# Designing a minibinder for a YgiT-type zinc finger protein

The target is a YgiT-type zinc finger protein from Sporolactobacillus, or possibly one domain of it.

Target sequence: MLLVKQQKVQRHESTCICGEHAEFRYGTRDFFIGTRKITVQNIPHFYCSRCNKAYYDSNLPVDKLLRYAYLNNMDEIDWNNKERYI

The starting binder, 91 residues long: QQILTVTLPTDLEEDRDYVFFPDEPLGGRSFYAIIRYTRPPNGGRNVRRLYVRVYDEDNGDVYDEYEYEYEYEYYEYEEEVILRIPIRLPQ

The site includes the target's N-terminal strand, the strand around F32, and the loop and helix from Y56 to R67. Every structure and outcome here is a computer prediction, and no binding has been measured.

## 1. R16Y and E69Q

Q: What happens with R16Y and E69Q together?

A: They are expected to hurt badly. Binder R16 rests against target F32, while binder E69 pairs its backbone with target V4 and K5. The variant cannot be placed reliably, and neither mutation can be singled out.

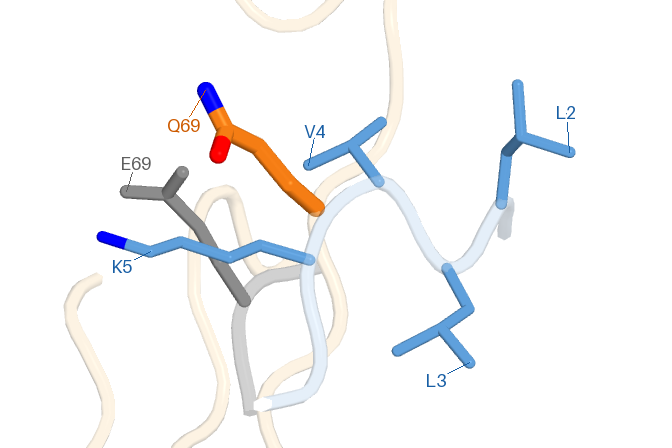
E69Q overlaid on the earlier pose, with the old side chain gray, the new one orange, and target L2 to K5 blue. Only one of the repeated predictions is pictured each time, with dashes for its possible hydrogen bonds; only those that persist from model to model count as bonds in the text.

## 2. D15R and Y70V

Q: How does D15R with Y70V fare?

A: The pair is expected to hurt. Binder position 15 loses its faint contact, and V70 touches target L2 where tyrosine covered M1 and L3. Binder E67 also loses its salt bridge to target K5.

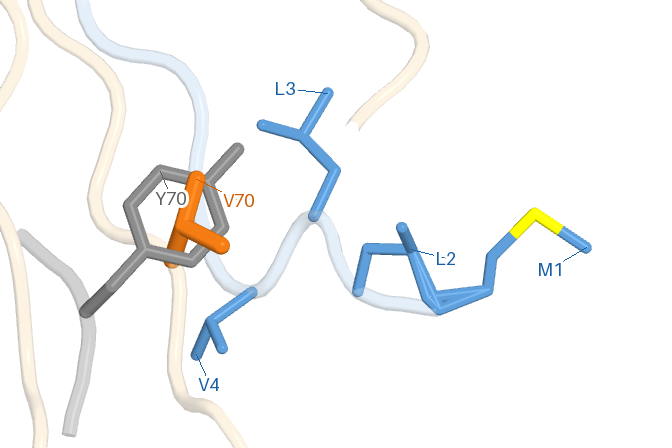
Y70V beside target M1 to V4.

## 3. Y70M

Q: What about Y70M alone?

A: This is expected to hurt too. Methionine meets target V4 instead of M1 and L3. Both replacements remove a broad ring, which may suit this hydrophobic strand end better.

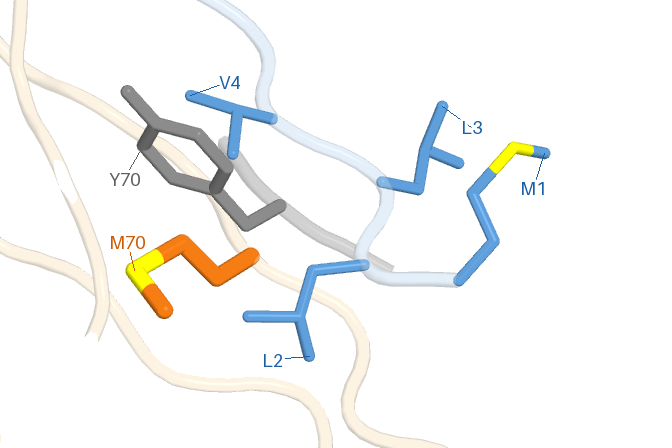
Y70M beside target M1 to V4.

## 4. R16M

Q: What does R16M do?

A: It is expected to hurt severely, leaving no dependable pose. Methionine could in principle lie against target F32 as arginine does, so the flat, charged tip of arginine may matter.

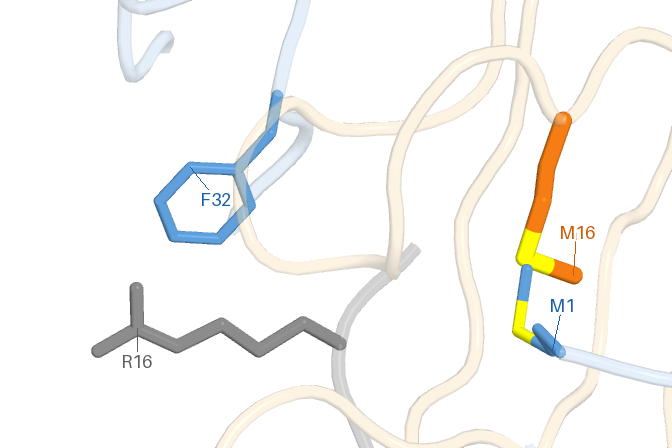
R16M overlaid on the earlier pose, near target M1 and F32.

## 5. G60N

Q: And G60N, in a binder loop?

A: Little change is expected, and it is not kept. Glycine's backbone hydrogen-bonds to target S58 and N59, whereas asparagine makes no lasting contact. Those bonds appear dispensable.

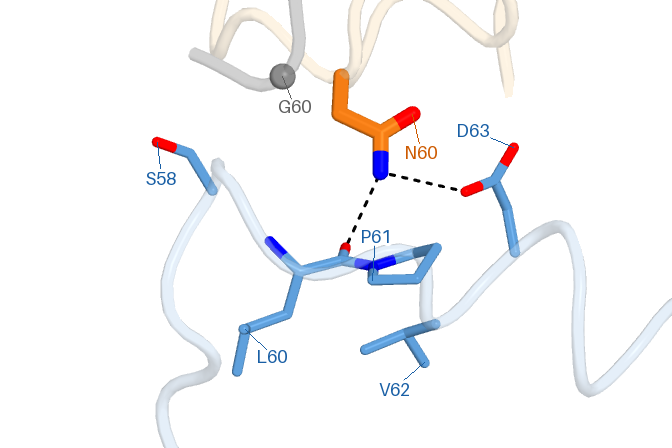
G60N near target S58 and L60 to D63.

## 6. R16W and E73V

Q: Where do R16W and E73V lead?

A: They are expected to hurt greatly, and the pose becomes uncertain. Binder E73 has no regular target partner, so suspicion falls on replacing R16 beside target F32, though this variant cannot prove it.

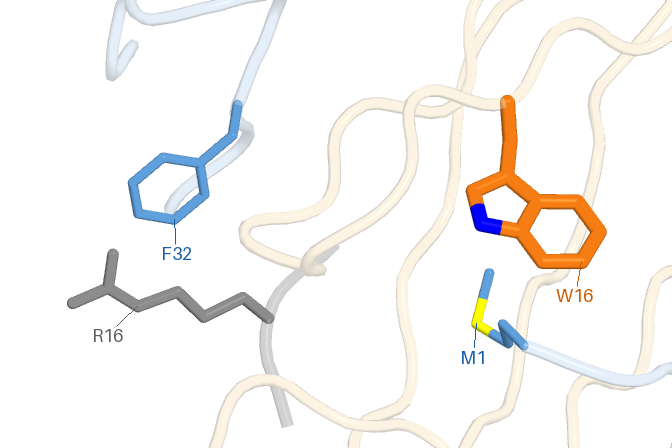
R16W overlaid on the earlier pose, near target M1 and F32.

## 7. D15E and D64Y

Q: What comes of D15E with D64Y?

A: The pair is expected to help and becomes the best design so far. Binder E15 only grazes target N52. Y64 gives up aspartate's salt bridge but still lies against target K8, whose long carbon chain can suit a ring. Binder E67 gains a salt bridge to target K53, so the benefit may involve rearrangement as well as either mutation.

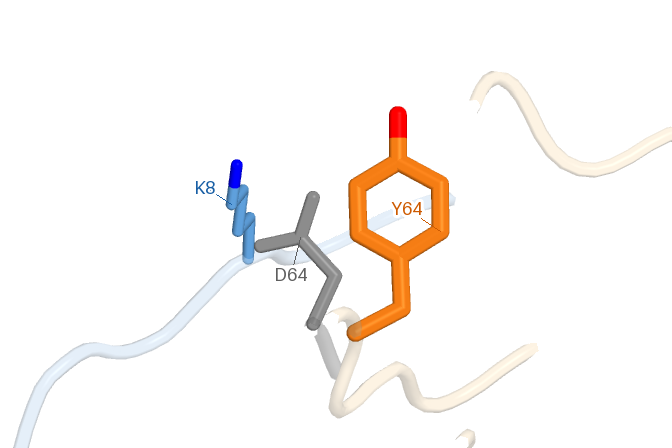
D64Y beside target K8.

## 8. Y32L and E67R

Q: On this new background, what do Y32L and E67R do?

A: They are expected to hurt heavily, with no trustworthy placement. Binder Y32 touches target D63, and binder E67 meets target I17 and K53. Arginine might repel that lysine, but losing the tyrosine could matter as much.

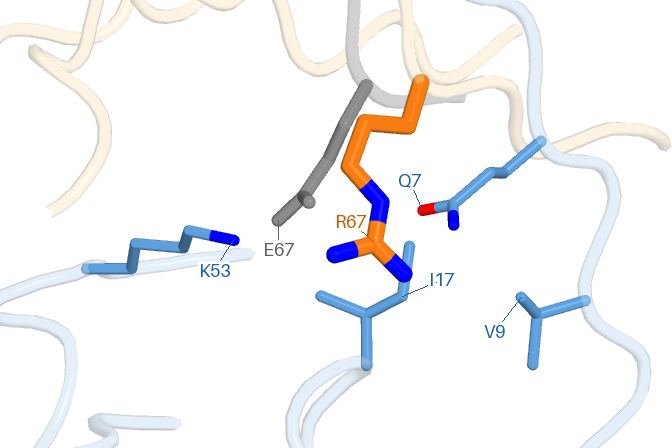
E67R overlaid on the earlier pose, near target Q7, V9, I17 and K53.

## 9. Y51W

Q: What is the effect of Y51W?

A: It is expected to make little difference and is set aside. The larger ring stays against target K53 and trades I17 for Y55, apparently an even exchange.

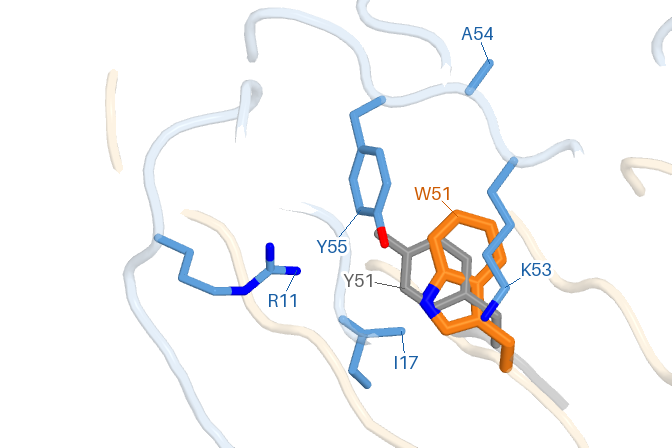
Y51W among target R11, I17, K53, A54 and Y55.

## 10. A33V and G60N

Q: What if A33V accompanies G60N?

A: The combination is expected to hurt sharply, and no clear pose emerges. Binder G60 bonds to target S58, while A33 has no persistent target contact. G60N was neutral on the starting design, hinting that valine disturbs the binder's own sheet, but A33V is not tested alone.

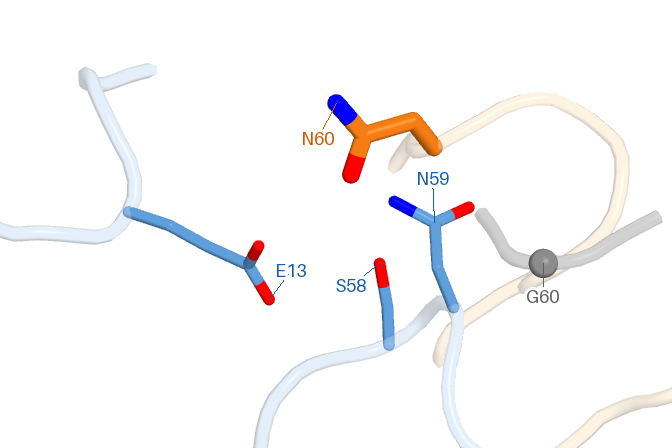
G60N overlaid on the earlier pose, near target E13, S58 and N59.

## 11. F21E and Y68L

Q: How do F21E and Y68L turn out?

A: They are expected to hurt a great deal, leaving the pose in doubt. Binder F21 sits against target I33, D63 and R67, and binder Y68 against target V4 and Q6. Glutamate would put charge beside a hydrophobic residue and an acid, though either lost ring could contribute.

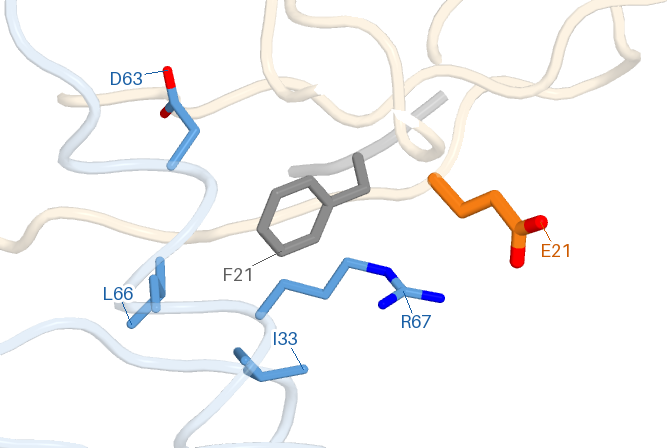
F21E near target I33, D63, L66 and R67.

## 12. R16E

Q: What follows from R16E?

A: This mutation is expected to hurt badly, again without a reliable pose. Arginine can stack its positive charge on the ring of target F32, and glutamate cannot, which may explain the loss.

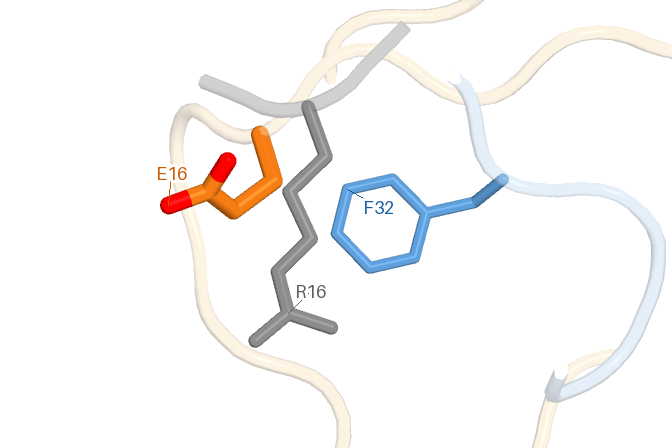
R16E overlaid on the earlier pose, near target F32.

## 13. E71N

Q: What does E71N change?

A: Hardly any effect is expected, and it is not adopted. By now binder E71 only brushes target M1 to L3, so little seems lost when asparagine drops that contact.

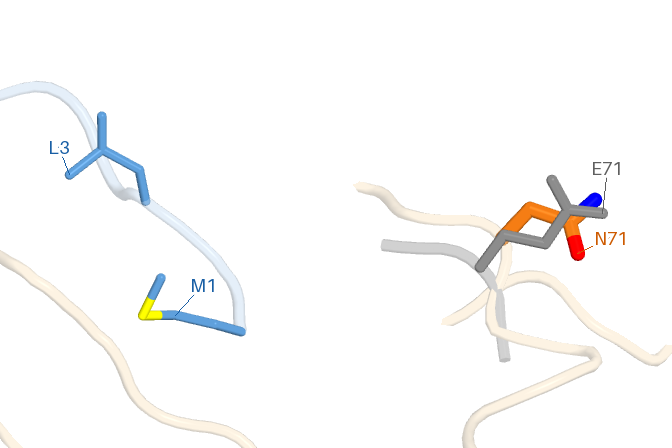
E71N near target M1 and L3.

## 14. R84E and R88E

Q: What happens with R84E and R88E?

A: Together they are expected to help, and both are carried forward. Binder R88 sits near the like charge of target K8, whereas E88 forms a salt bridge with it. Turning repulsion into attraction is a plausible cause. Position 84 stays out of steady contact, but its share is not isolated.

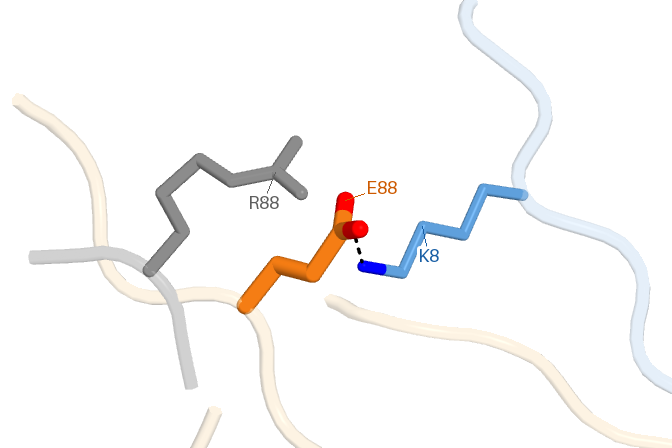
R88E beside target K8.

## 15. R36K and E57Y

Q: How does R36K with E57Y compare?

A: This variant is expected to hurt. K36 loses arginine's contacts with target N52 to A54 yet remains near the positive target R29. Y57 spreads over target N59 to P61 and K64, but surrenders a salt bridge to target R67. The added surface may not repay the lost polar contacts.

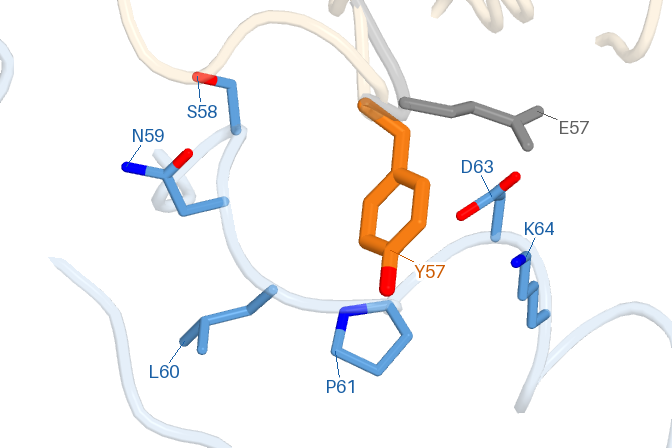
E57Y, with the old binder overlaid on the new pose, near target S58 to P61, D63 and K64.

## 16. F21W

Q: What about F21W?

A: It is expected to help, giving a new best design so far. Tryptophan keeps phenylalanine's contacts with target I33, D63 and R67 and also reaches L66. The larger ring probably fills this patch between strand and helix more fully.

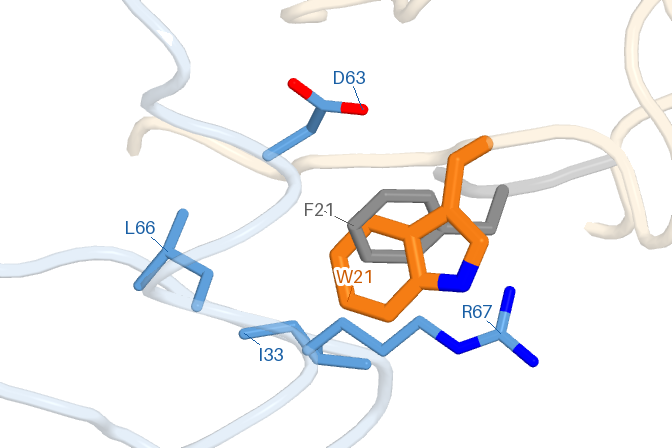
F21W among target I33, D63, L66 and R67.

## 17. D17V and D61N

Q: What do D17V and D61N bring?

A: They are expected to hurt severely, and the binder cannot be positioned with confidence. Binder D17 forms a salt bridge with target R29, which valine cannot do. Binder D61 pairs its backbone with target R11. Both mutations remove an acid near an arginine, and either could be responsible.

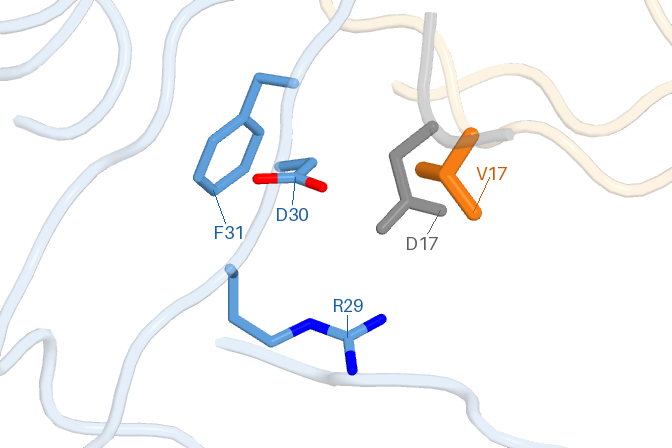
D17V overlaid on the earlier pose, near target R29, D30 and F31.

## 18. R16M and E69M

Q: What results from R16M with E69M?

A: The pair is expected to hurt. M16 keeps the contact with target F32 and adds D30, while M69 replaces glutamate's glancing contacts with a backbone bond to target L3. Binder V19 loses target L66. Methionine at 16 can evidently hold a pose on this background, so arginine seems preferred without being indispensable.

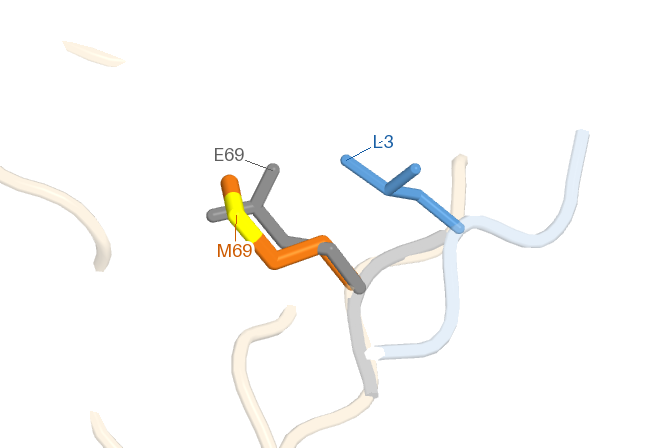
E69M, with the old binder overlaid on the new pose, near target L3.

## 19. E69I

Q: And E69I by itself?

A: It is expected to hurt. Glutamate skims target M1, L2 and V4, and isoleucine skims L3. Binder W21 loses target D63, but such small changes do not clearly explain the result.

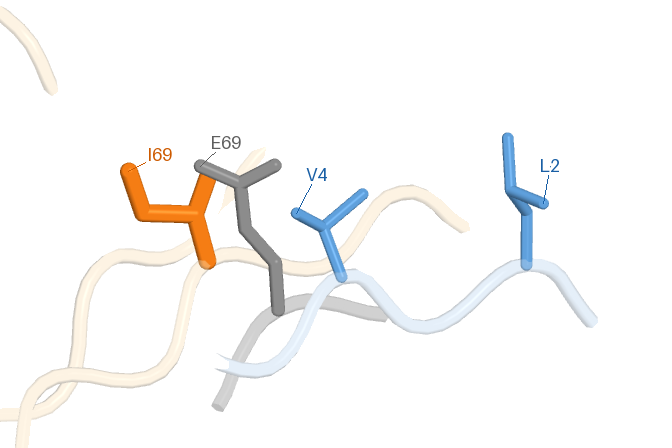
E69I near target L2 and V4.

## What this target wants

The best design overall comes from variant 16 and carries D15E, F21W, D64Y, R84E and R88E. Its interface is modelled confidently, and it is predicted to improve greatly on the start.

Final sequence: QQILTVTLPTDLEEERDYVFWPDEPLGGRSFYAIIRYTRPPNGGRNVRRLYVRVYDEDNGDVYYEYEYEYEYEYYEYEEEVILEIPIELPQ

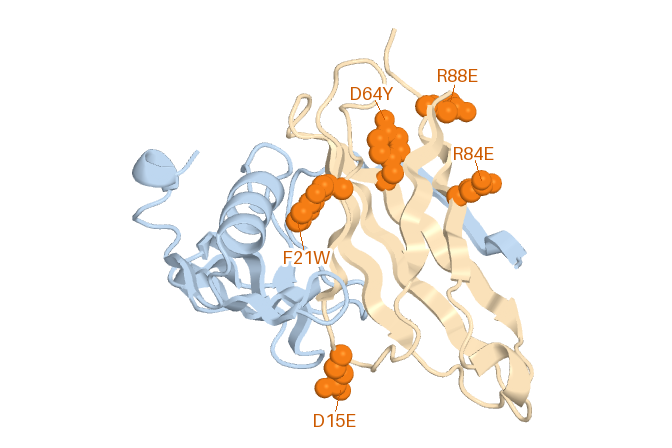
The final complex, with the target pale blue, the binder pale orange, and side chains that differ from the start as orange spheres.

The predictions favor a binder that pairs with two target strands. Binder D17 and V19 make backbone bonds with target F32, and binder Y63, E65 and E67 do so with target V9, Q7 and K5. That second pairing has slid by two residues since the start, so contacts along it deserve caution.

Among side chains, the clearest preferences are arginine at binder position 16, against target F32, and tryptophan at 21, against target I33 and L66. Evidence from paired mutations also favors an acid at 17 for target R29, and tyrosine at 64 and glutamate at 88 near target K8, although the E88 salt bridge does not persist in the final model.

Binder positions 51 and 71 tolerate the substitutions tried. The predictions argue against replacing R16, making E69 hydrophobic, or removing the Y70 ring while it covers the target's N-terminus. More tentatively, they discourage shedding interface aromatics or turning acids that face the target's lysines and arginines into neutral or positive residues.